The target is bovine nuclear factor of activated T-cells, cytoplasmic 1 (NFATC1).

Target sequence: PSLPALDWQLPSHSGPYELRIEVQPKSHHRAHYETEGSRGAVKASAGGHPSVQLHGYVESEPLTLQLFIGTADDRLLRPHAFYQVHRITGKTVSTASHEAVVCSTKVLEIPLLPENNMRATIDCAGILKLRNSDIELRKGETDIGRKNTRVRLVFRVHIPQPNGRTLSLQVASNPIECSQRSA

Starting antibody Fv, with VH and VL each numbered sequentially: VH: QVQLQESGPGLVKPSETLSLTCTVSGGSISSYYVHWVRQAPGKGLEWLGVIYYSGSTDYNTPFTSRLTISVDTSKNQFSLKLSSVTAADTAVYYCARGYRYDWSGYFDYWGQGTLVTVSS VL: EIVLTQSPDFQSVTPKEKVTITCRASQSIGSSIHWYQQKPDQSPKLLIKYASQSFSGIPSRFSGSGSGTDFTLTINSLEAEDAATYYCHQSSSLPWTFGQGTKLEIK

Here is the predicted structure of the unmutated complex.
Amino acid sequence: PSLPALDWQLPSHSGPYELRIEVQPKSHHRAHYETEGSRGAVKASAGGHPSVQLHGYVESEPLTLQLFIGTADDRLLRPHAFYQVHRITGKTVSTASHEAVVCSTKVLEIPLLPENNMRATIDCAGILKLRNSDIELRKGETDIGRKNTRVRLVFRVHIPQPNGRTLSLQVASNPIECSQRSA
Amino acid sequence: QVQLQESGPGLVKPSETLSLTCTVSGGSISSYYVHWVRQAPGKGLEWLGVIYYSGSTDYNTPFTSRLTISVDTSKNQFSLKLSSVTAADTAVYYCARGYRYDWSGYFDYWGQGTLVTVSS
Amino acid sequence: EIVLTQSPDFQSVTPKEKVTITCRASQSIGSSIHWYQQKPDQSPKLLIKYASQSFSGIPSRFSGSGSGTDFTLTINSLEAEDAATYYCHQSSSLPWTFGQGTKLEIK
């Protein structure tokens, strides 16, 4: 009963459930290197932050929303080789989160609470650009990281089922350009 | 049964750093978040911050520049450091836990508390 | 930051009476509110989680209600050992905050 690998393709809708991005991120976000100061959380175009909601869930138990940085230009959605999610803290952040690592990919865990209609505001996530020296090229990847600057926010939720199995849903945001040029 | 116990010096001089330890027994710390809460004499409760089992933290706004919460998973210990203290930091300091898997915002177990007095 | 305002600040009560304590949030917090009892020189003790869910081992005379911005802790037939200070606590948005407390004393 292990959870699906981060590069498995998962639906956004199954049975009564749908994981949906209610507010999309802006199309541009300057990522930072580890040696730079943070560029803050990913924002929505209208000045707020992205939001994600699980529809169709009527149980009283909270669930965990996972967030990682995925590819935007590959035919298959997978963890991005050159960008990782970065946890943002501070007085402008109201959403609890914590980091985990899944097979070398940083993942934020964020609560989905029934009392908030299973909707989370994503004010806790920034994007970190990995240094070339820190990058492990995966099978099929080449030294094109300087040109591979588009990402998507990838969200997952794992819903326990009565039969003991887990239903897993995934949705990816619109692409985000992370290069140094601002929009 | 899970138990939390705070320890550290009861007296700290102004401008120095307050340093406390919370030792957790009777459970796996990977299932829990540890929070720090304080209470000035005769006053109410004030949430200071949380550390997750992964080492990530969130701090209450007034403390972001002075507060460090850390964990040593090999010792089941959590630490609080508050720098540049003043008399206003005199309080009973509590550690308390929440359950990771239901994202509990409530604190089901609290330590006994330790009084820290900031005085010259 | 979400401010929680409790009422009353203080109440002197007679055993067996019904006691009601309110907590008002400065913005909607759904049901992400929790209630604690703190007796003198003791650590707080969780009574009610998520507005209305009694914590394990808590006497049935304690109950909670409300959603959104207005919440109530009720003690149905107060006992002498219930003399304490009661706090509400929200976990909807960081930073977590507490109400200022309500002190109950026995007449």
């Amino acid at each position: 009963p292990s959870l699906p690998a981060l590069d498995w393709q998962l639906p956004s809708h199954s049975g009564p459930y749908e994981l949906r991005i209610e507010v999309q991120p802006k199309s541009h976000h300057r990522a930072h290197y580890e040696t730079e100061g943070s560029r803050g959380a990913v924002k929505a175009s209208a000045g707020g932050h992205p939001s994600v909601q699980l529809h169709g869930y009527v149980e009283s138990e909270p669930l965990t929303l996972q967030l990682f940085i995925g590819t935007a230009d590959d035919r298959l959605l997978r963890p991005h080789a050159f960008y990782q999610v970065h946890r943002i803290t501070g007085k402008t952040v109201s959403t609890a989160s914590h980091e985990a690592v899944v097979c070398s990919t940083k993942v934020l865990e964020i609560p989905l609470l029934p009392e908030n209609n299973m909707r989370a505001t994503i004010d806790c996530a920034g994007i970190l650009k990995l240094r070339n020296s820190d990058i492990e090229l995966r099978k099929g990847e080449t030294d094109i990281g300087r040109k591979n600057t588009r990402v998507r926010l990838v969200f997952r939720v794992h819903i326990p089922q009565p039969n003991g199995r887990t239903l897993s849903l995934q949705v990816a945001s619109n692409p985000i350009e992370c290069s140094q040029r601002s929009a | 049964q899970v138990q939390l116990q705070e320890s550290g010096p009861g007296l700290v001089k102004p401008s120095e750093t307050l340093s406390l330890t919370c030792t957790v027994s009777g459970g796996s710390i990977s299932s829990y978040y540890v929070h720090w809460v304080r209470q000035a004499p005769g006053k109410g409760l004030e949430w200071l911050g949380v550390i997750y089992y992964s080492g990530s933290t969130d701090y209450n706004t007034p403390f972001t520049s002075r507060l460090t919460i850390s964990v040593d998973t090999s010792k089941n210990q959590f630490s609080l450091k508050l720098s540049s203290v003043t008399a206003a930091d005199t309080a009973v300091y509590y550690c308390a836990r929440g359950y990771r898997y239901d994202w509990s915002g409530y604190f089901d177990y609290w330590g006994q508390g330790t009084l820290v007095t900031v005085s010259s | 930051e979400i401010v929680l305002t409790q009422s009353p600040d203080f109440q002197s009560v007679t055993p067996k009476e019904k006691v009601t304590i309110t907590c008002r949030a400065s913005q909607s917090i759904g049901s992400s509110i929790h209630w604690y009892q703190q007796k003198p020189d003791q650590s707080p003790k969780l009574l009610i989680k998520y507005a209305s869910q009694s914590f394990s081992g808590i006497p049935s005379r304690f109950s909670g209600s409300g959603s959104g911005t207005d919440f109530t802790l009720t003690i149905n037939s107060l006992e002498a050992e219930d003399a304490a200070t009661y706090y509400c606590h929200q976990s909807s948005s960081l930073p977590w905050t507490f109400g200022q407390g309500t002190k109950l004393e026995i007449k």

All structures here are computed rather than measured, so every effect on binding is a prediction.

## Trial 1: VL position 96

The VL Trp96→Arg variant has a predicted affinity as poor as that of the starting Fv. Neither the indole nor the charged side chain in CDR-L3 yields a reliable placement on the target, so there are no contacts to compare. The starting Fv remains the working design.

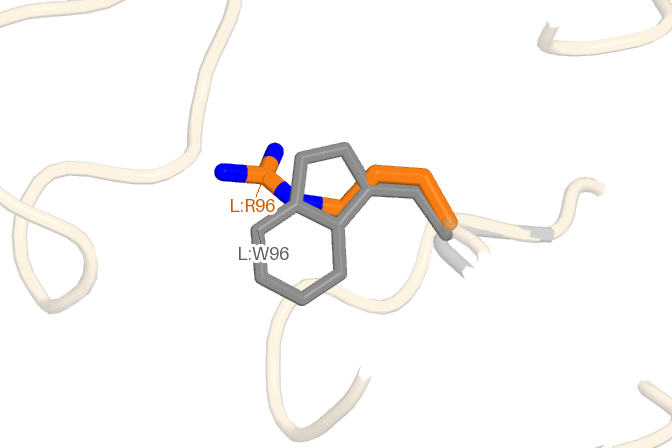
VL Trp96→Arg, with the old side chain in gray and the new in orange; target residues, blue in close-ups, are too distant to appear. Each close-up shows one of several predicted models, with close polar atoms joined by dashes; the text counts only contacts that most of the models share.

## Trial 2: Aromatic residues in CDR-L3

With VL Ser91→Trp and Trp96→Tyr, predicted affinity stays at the same low level. Redistributing aromatic bulk along this loop still leaves the Fv without a defined binding mode, and neither mutation is kept.

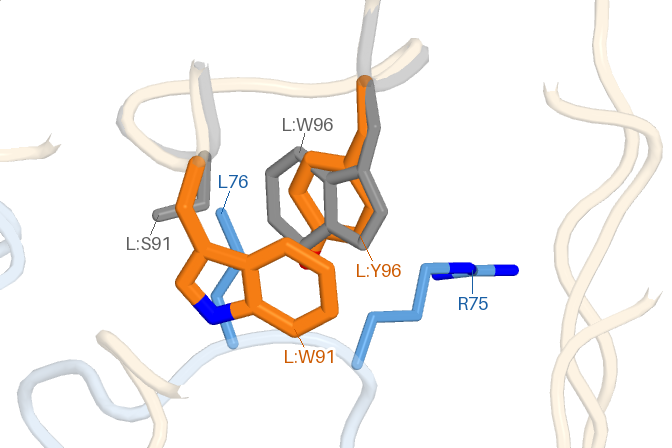
VL Ser91→Trp and Trp96→Tyr near target Arg75 and Leu76, with the old binder superposed on the new pose.

## Trial 3: Both CDR3 loops

Together, VH Tyr101→Val, VH Trp103→Asn and VL Ser93→His are predicted to make the Fv neither a stronger nor a weaker binder. CDR-H3 gives up two large aromatic side chains, but the complex remains uncertain. A helpful change could be masked by a harmful one in such a group. All three are set aside.

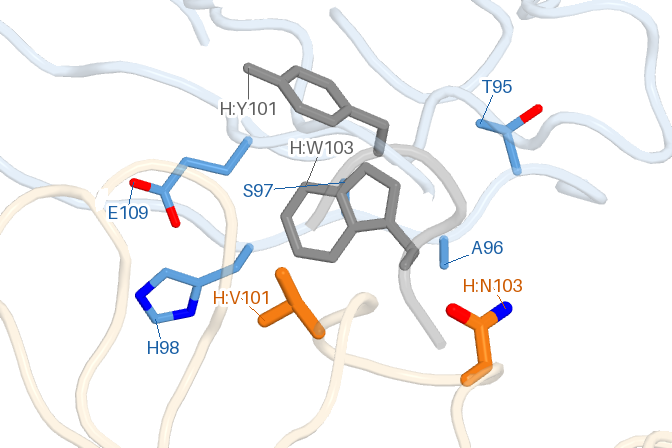
VH Tyr101→Val and Trp103→Asn, superposed beside target residues Thr95 to His98 and Glu109.

## Trial 4: VH position 101

Under VH Tyr101→Ser, predicted affinity moves sharply upward. The Fv now takes a credible position on the target, yet the new serine makes no consistent contact with it. Direct contacts therefore do not explain the gain. The tyrosine may obstruct docking or favor an unsuitable CDR-H3 shape, a problem that a small polar residue would relieve. This variant becomes the working design.

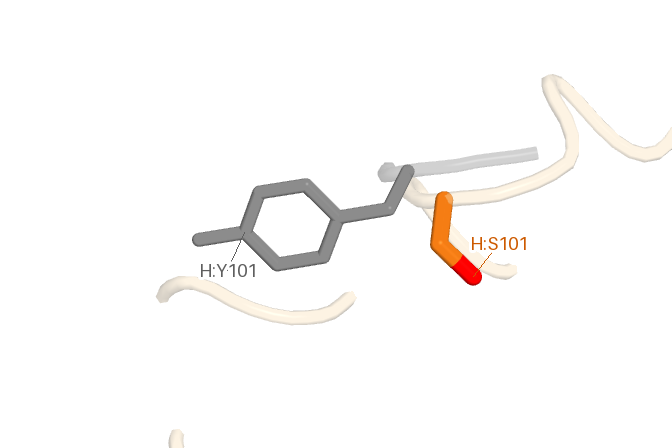
VH Tyr101→Ser, with no target residue near enough to be shown.

## Trial 5: CDR-H3 and CDR-L1

The variant carrying VH Ser104→Arg and VL Ser32→Asn has a far lower predicted affinity than the working design. Beforehand, VH Ser104 has no regular partner, while VL Ser32 grazes target Glu115 and Asn116. With both enlarged, the Fv can no longer be placed reliably. Either side chain might crowd the interface, and this trial cannot separate them. Both serines stay.

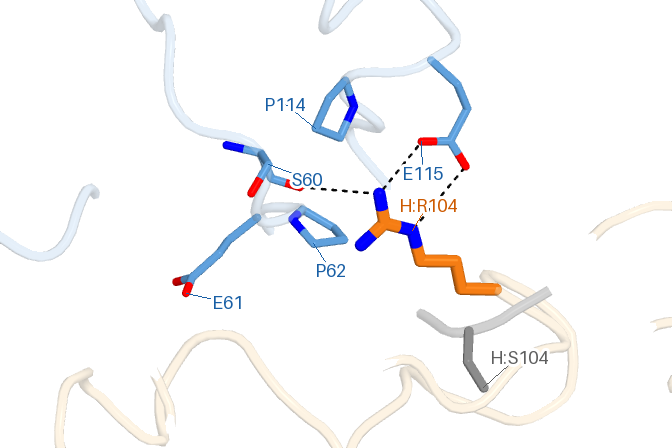
VH Ser104→Arg with target Ser60, Glu61, Pro62, Pro114 and Glu115.

## Trial 6: Two tyrosines and a threonine

With VH Ser101→Tyr, VH Ser104→Thr and VL Trp96→Tyr, affinity is expected to sink far below that of the working design. None of the replaced residues steadily touches the target, yet the defined binding mode disappears. The return of VH Tyr101 is the likeliest cause, since replacing it alone is enough to establish that mode in trial 4. The mutations are dropped.

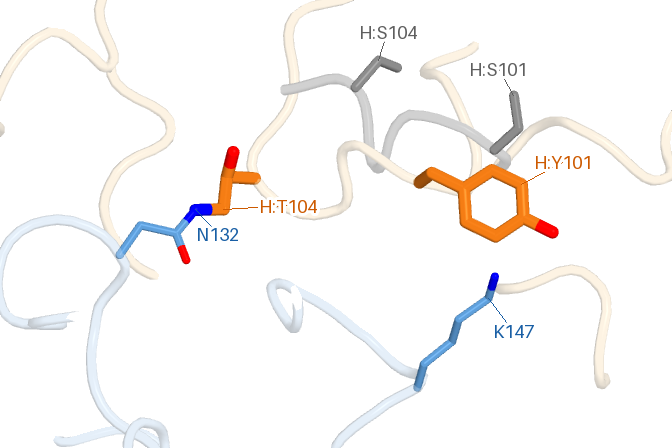
VH Ser101→Tyr and Ser104→Thr near target Asn132 and Lys147, with the old binder overlaid on the new pose.

## Trial 7: Tyrosines in three loops

VH Val50→Tyr, VH Ser101→Tyr and VL Trp96→Tyr render the Fv a much weaker binder in the prediction. VH Val50, in CDR-H2, has no persistent target contact to lose, and the mutant complex is too uncertain to show whether a larger ring gains one. Because VH Tyr101 comes with it, the change at position 50 cannot be judged separately. The working design stands.

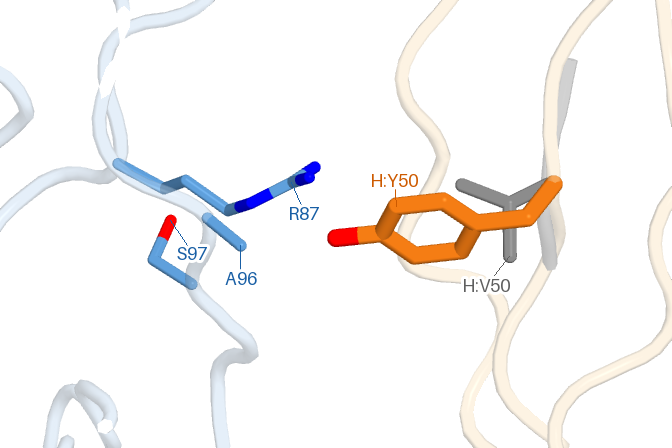
VH Val50→Tyr with target Arg87, Ala96 and Ser97.

## Trial 8: CDR-H1 and the CDR3 loops

Under VH Ser31→Arg, VH Ser101→Tyr and VL Trp96→Tyr, computed affinity moves steeply downward. VH Ser31 does not engage the target consistently, and the variant with a long cationic side chain there has no dependable orientation. The two tyrosines shared with trials 6 and 7 could account for this without any effect of the arginine. Nothing is carried forward.

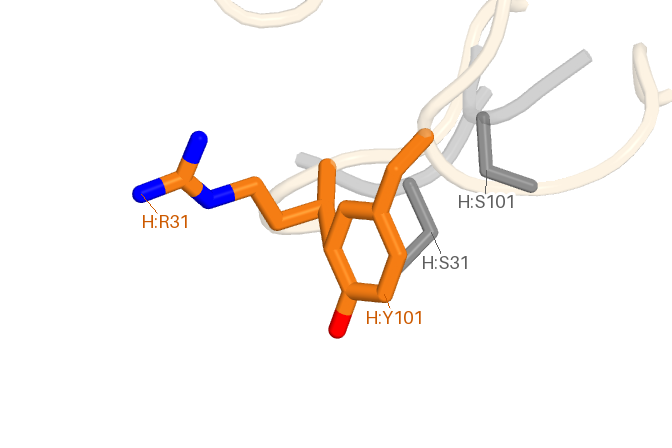
VH Ser31→Arg and Ser101→Tyr, with no target residue within drawing distance.

## Trial 9: CDR-L2 and the CDR3 loops

The variant combining VH Ser101→Tyr, VL Tyr50→Arg and VL Trp96→Tyr has a far lower modelled affinity. In the working design, VL Tyr50 rests against target Glu115. Arginine could in principle pair with that carboxylate, but no trustworthy complex emerges, and the variant is discarded. Trials 6 to 9 all pair VH Tyr101 with VL Tyr96, so although the former is the main suspect, a cost from the latter cannot be excluded.

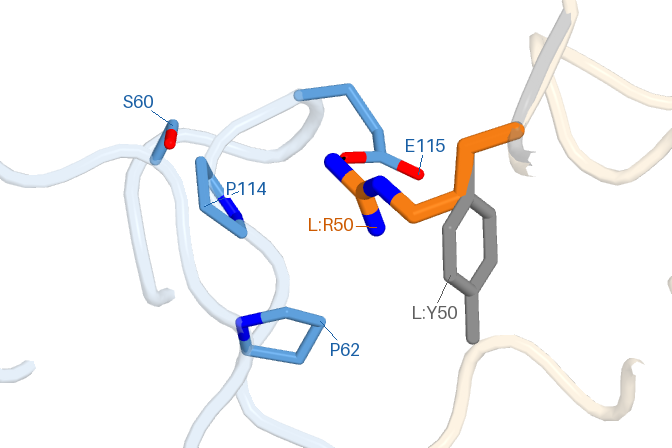
VL Tyr50→Arg, superposed beside target Ser60, Pro62, Pro114 and Glu115.

## Trial 10: CDR-H2 and CDR-L3

With VH Ser56→Asp and VL Ser92→Tyr, affinity is predicted to rise above that of the working design. VH Ser56 lies against target Arg87 and His98. Aspartate preserves both contacts and adds a hydrogen bond to the backbone of target Glu99. Its charge also comes close to the Glu99 carboxylate, a repulsion that Arg87 may offset.

In VL, Ser92 only brushes target Ser94, whereas the longer tyrosine settles against target Asn116. Both mutations add plausible interactions, so neither can take sole credit. Both enter the working design.

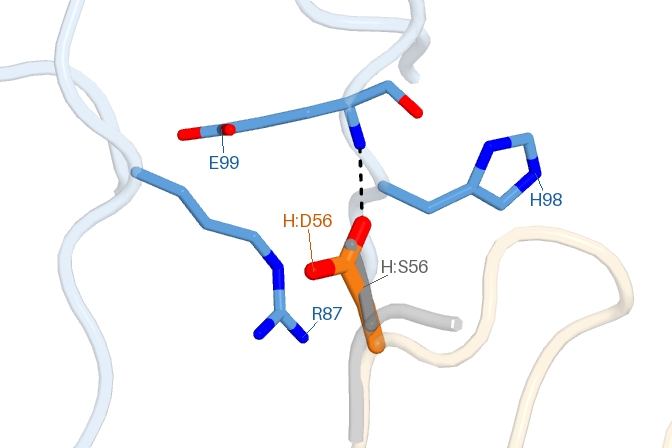
VH Ser56→Asp with target Arg87, His98 and Glu99.

## Trial 11: VH 104 and VL 32 in a new background

Applied to the updated working design, VH Ser104→Arg and VL Ser32→Asn make the Fv a far weaker predicted binder. As in trial 5, VL Ser32 starts in light contact with target Glu115 and Asn116, and the double mutant has no well-defined position. The interactions added in trial 10 apparently cannot compensate, and the pair is rejected again.

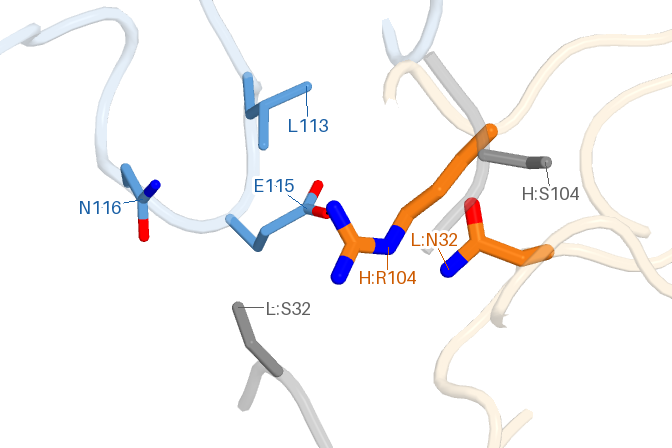
VH Ser104→Arg and VL Ser32→Asn with target Leu113, Glu115 and Asn116.

## Trial 12: Neighbors in CDR-H3

Under VH Ser104→Arg and Gly105→Ala, predicted affinity edges slightly downward. Unlike the serine, VH Arg104 reaches the target, lying against Pro62 and forming a salt bridge with Glu115. VH position 105 makes no lasting contact as either glycine or alanine.

The surrounding contacts also shift. VH Trp103 now meets target Ser97, and VL Ser32 and Tyr92 gain hydrogen bonds to target Glu115 and Asn116, respectively. Meanwhile, VH Asp102 loses its contact with target Pro62, as does VL Tyr50 with target Glu115. These losses, or strain from replacing a flexible glycine, may outweigh the gains, and the variant is not adopted. Since arginine can be accommodated here, suspicion for trials 5 and 11 falls on VL Asn32, alone or in combination with it.

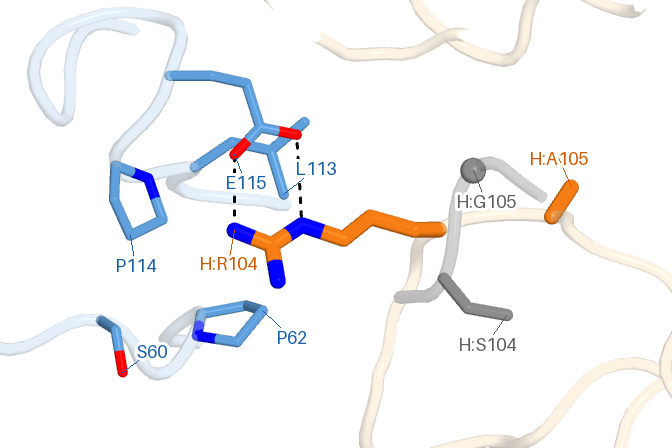
VH Ser104→Arg and Gly105→Ala with target Ser60, Pro62 and Leu113 to Glu115.

## Trial 13: VH 99 and 104 with VL 91

The variant with VH Tyr99→Gly, VH Ser104→Arg and VL Ser91→Tyr has a higher predicted affinity than the working design. None of the three original residues holds a steady target contact. VH Arg104 again lies against target Pro62 and pairs with Glu115, and it now also hydrogen-bonds to the backbone of target Ser60. VL Tyr91 sets its ring against target Leu113 and Glu115 and hydrogen-bonds to the latter. Elsewhere, VH Trp103 gains contact with target Ser97, and VL Tyr50 parts from target Glu115.

Arginine and tyrosine both combine a nonpolar surface with a hydrogen-bond donor, which plausibly suits a carboxylate flanked by proline and leucine. VH Gly99 has no regular partner, though it might supply room or flexibility. The separate contributions are unresolved, and all three mutations join the working design.

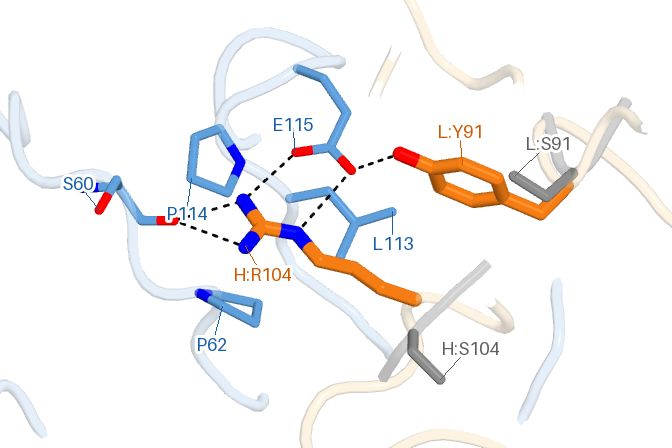
VH Ser104→Arg and VL Ser91→Tyr with target Ser60, Pro62 and Leu113 to Glu115.

## Trial 14: VH position 56

The VH Asp56→Ile variant's affinity is predicted to fall far below that of the working design. Aspartate contacts target Arg87 and His98 and hydrogen-bonds to the Glu99 backbone, whereas with isoleucine the whole placement becomes uncertain. Loss of that bond is unlikely to be the full reason, because serine supports a defined complex without it. A branched hydrocarbon probably fits poorly in these polar surroundings. Aspartate is retained.

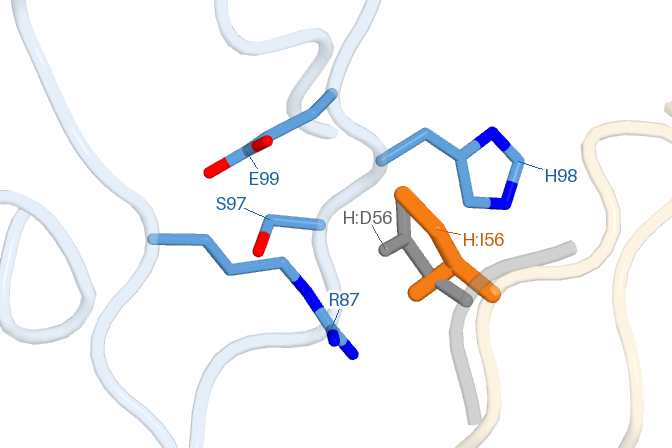
VH Asp56→Ile with target Arg87, Ser97, His98 and Glu99.

## The resulting design

The best design is that of trial 13. It carries Ser56→Asp, Tyr99→Gly, Tyr101→Ser and Ser104→Arg in VH, and Ser91→Tyr and Ser92→Tyr in VL. It is predicted to bind far better than the starting Fv, and its interface is modelled with moderate confidence.

Final sequence: VH: QVQLQESGPGLVKPSETLSLTCTVSGGSISSYYVHWVRQAPGKGLEWLGVIYYSGDTDYNTPFTSRLTISVDTSKNQFSLKLSSVTAADTAVYYCARGGRSDWRGYFDYWGQGTLVTVSS VL: EIVLTQSPDFQSVTPKEKVTITCRASQSIGSSIHWYQQKPDQSPKLLIKYASQSFSGIPSRFSGSGSGTDFTLTINSLEAEDAATYYCHQYYSLPWTFGQGTKLEIK

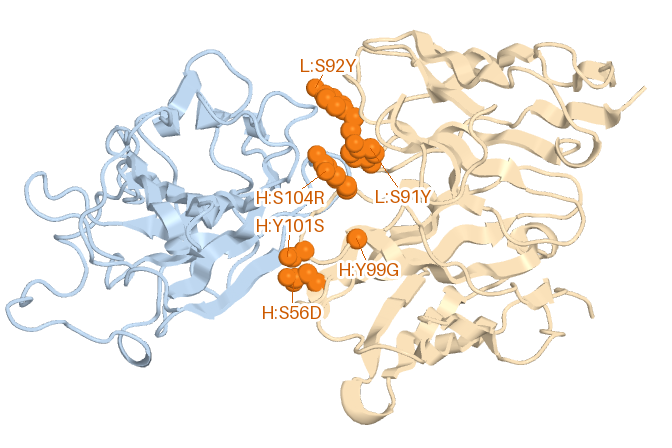
The whole final complex, with the target in pale blue, the Fv in pale orange and the side chains that differ from the start as orange spheres.

## What this target wants from a binder

Around the target strands bearing His98 and Glu109, the predictions favor aromatic side chains that can also form hydrogen bonds. VH Tyr33, Tyr52 and Tyr53, together with Ser54, gather around target His98, with Tyr33 bonding to it and Tyr53 to target Glu109. VH Trp103 covers target Ala96 to His98 and Glu109 to Pro111, and hydrogen-bonds to Thr64. The importance of these residues is inferred from their contacts, as none is mutated alone.

Near target Arg87, the favored residues are small and polar or acidic, with VH Asp56 reaching the target Glu99 backbone and VH Asp58 forming a salt bridge to the arginine. The target loop from Leu113 to Asn116 is best served by longer side chains: VH Arg104 and VL Tyr91 at Glu115, introduced together with VH Gly99, and VL Tyr92 against Asn116. The small VL Ser32 also hydrogen-bonds to Asn116, while VL Ser93 and Leu94 meet target Ser94, the leucine through a backbone hydrogen bond as well as packing.

The predictions argue most clearly against tyrosine at VH 101, where serine is much preferred despite having no steady contact, and against isoleucine at VH 56. They also disfavor pairing VH Arg104 with VL Asn32 and, slightly, with VH Ala105. Added contacts appear to help only when the neighboring loop residues can accommodate them.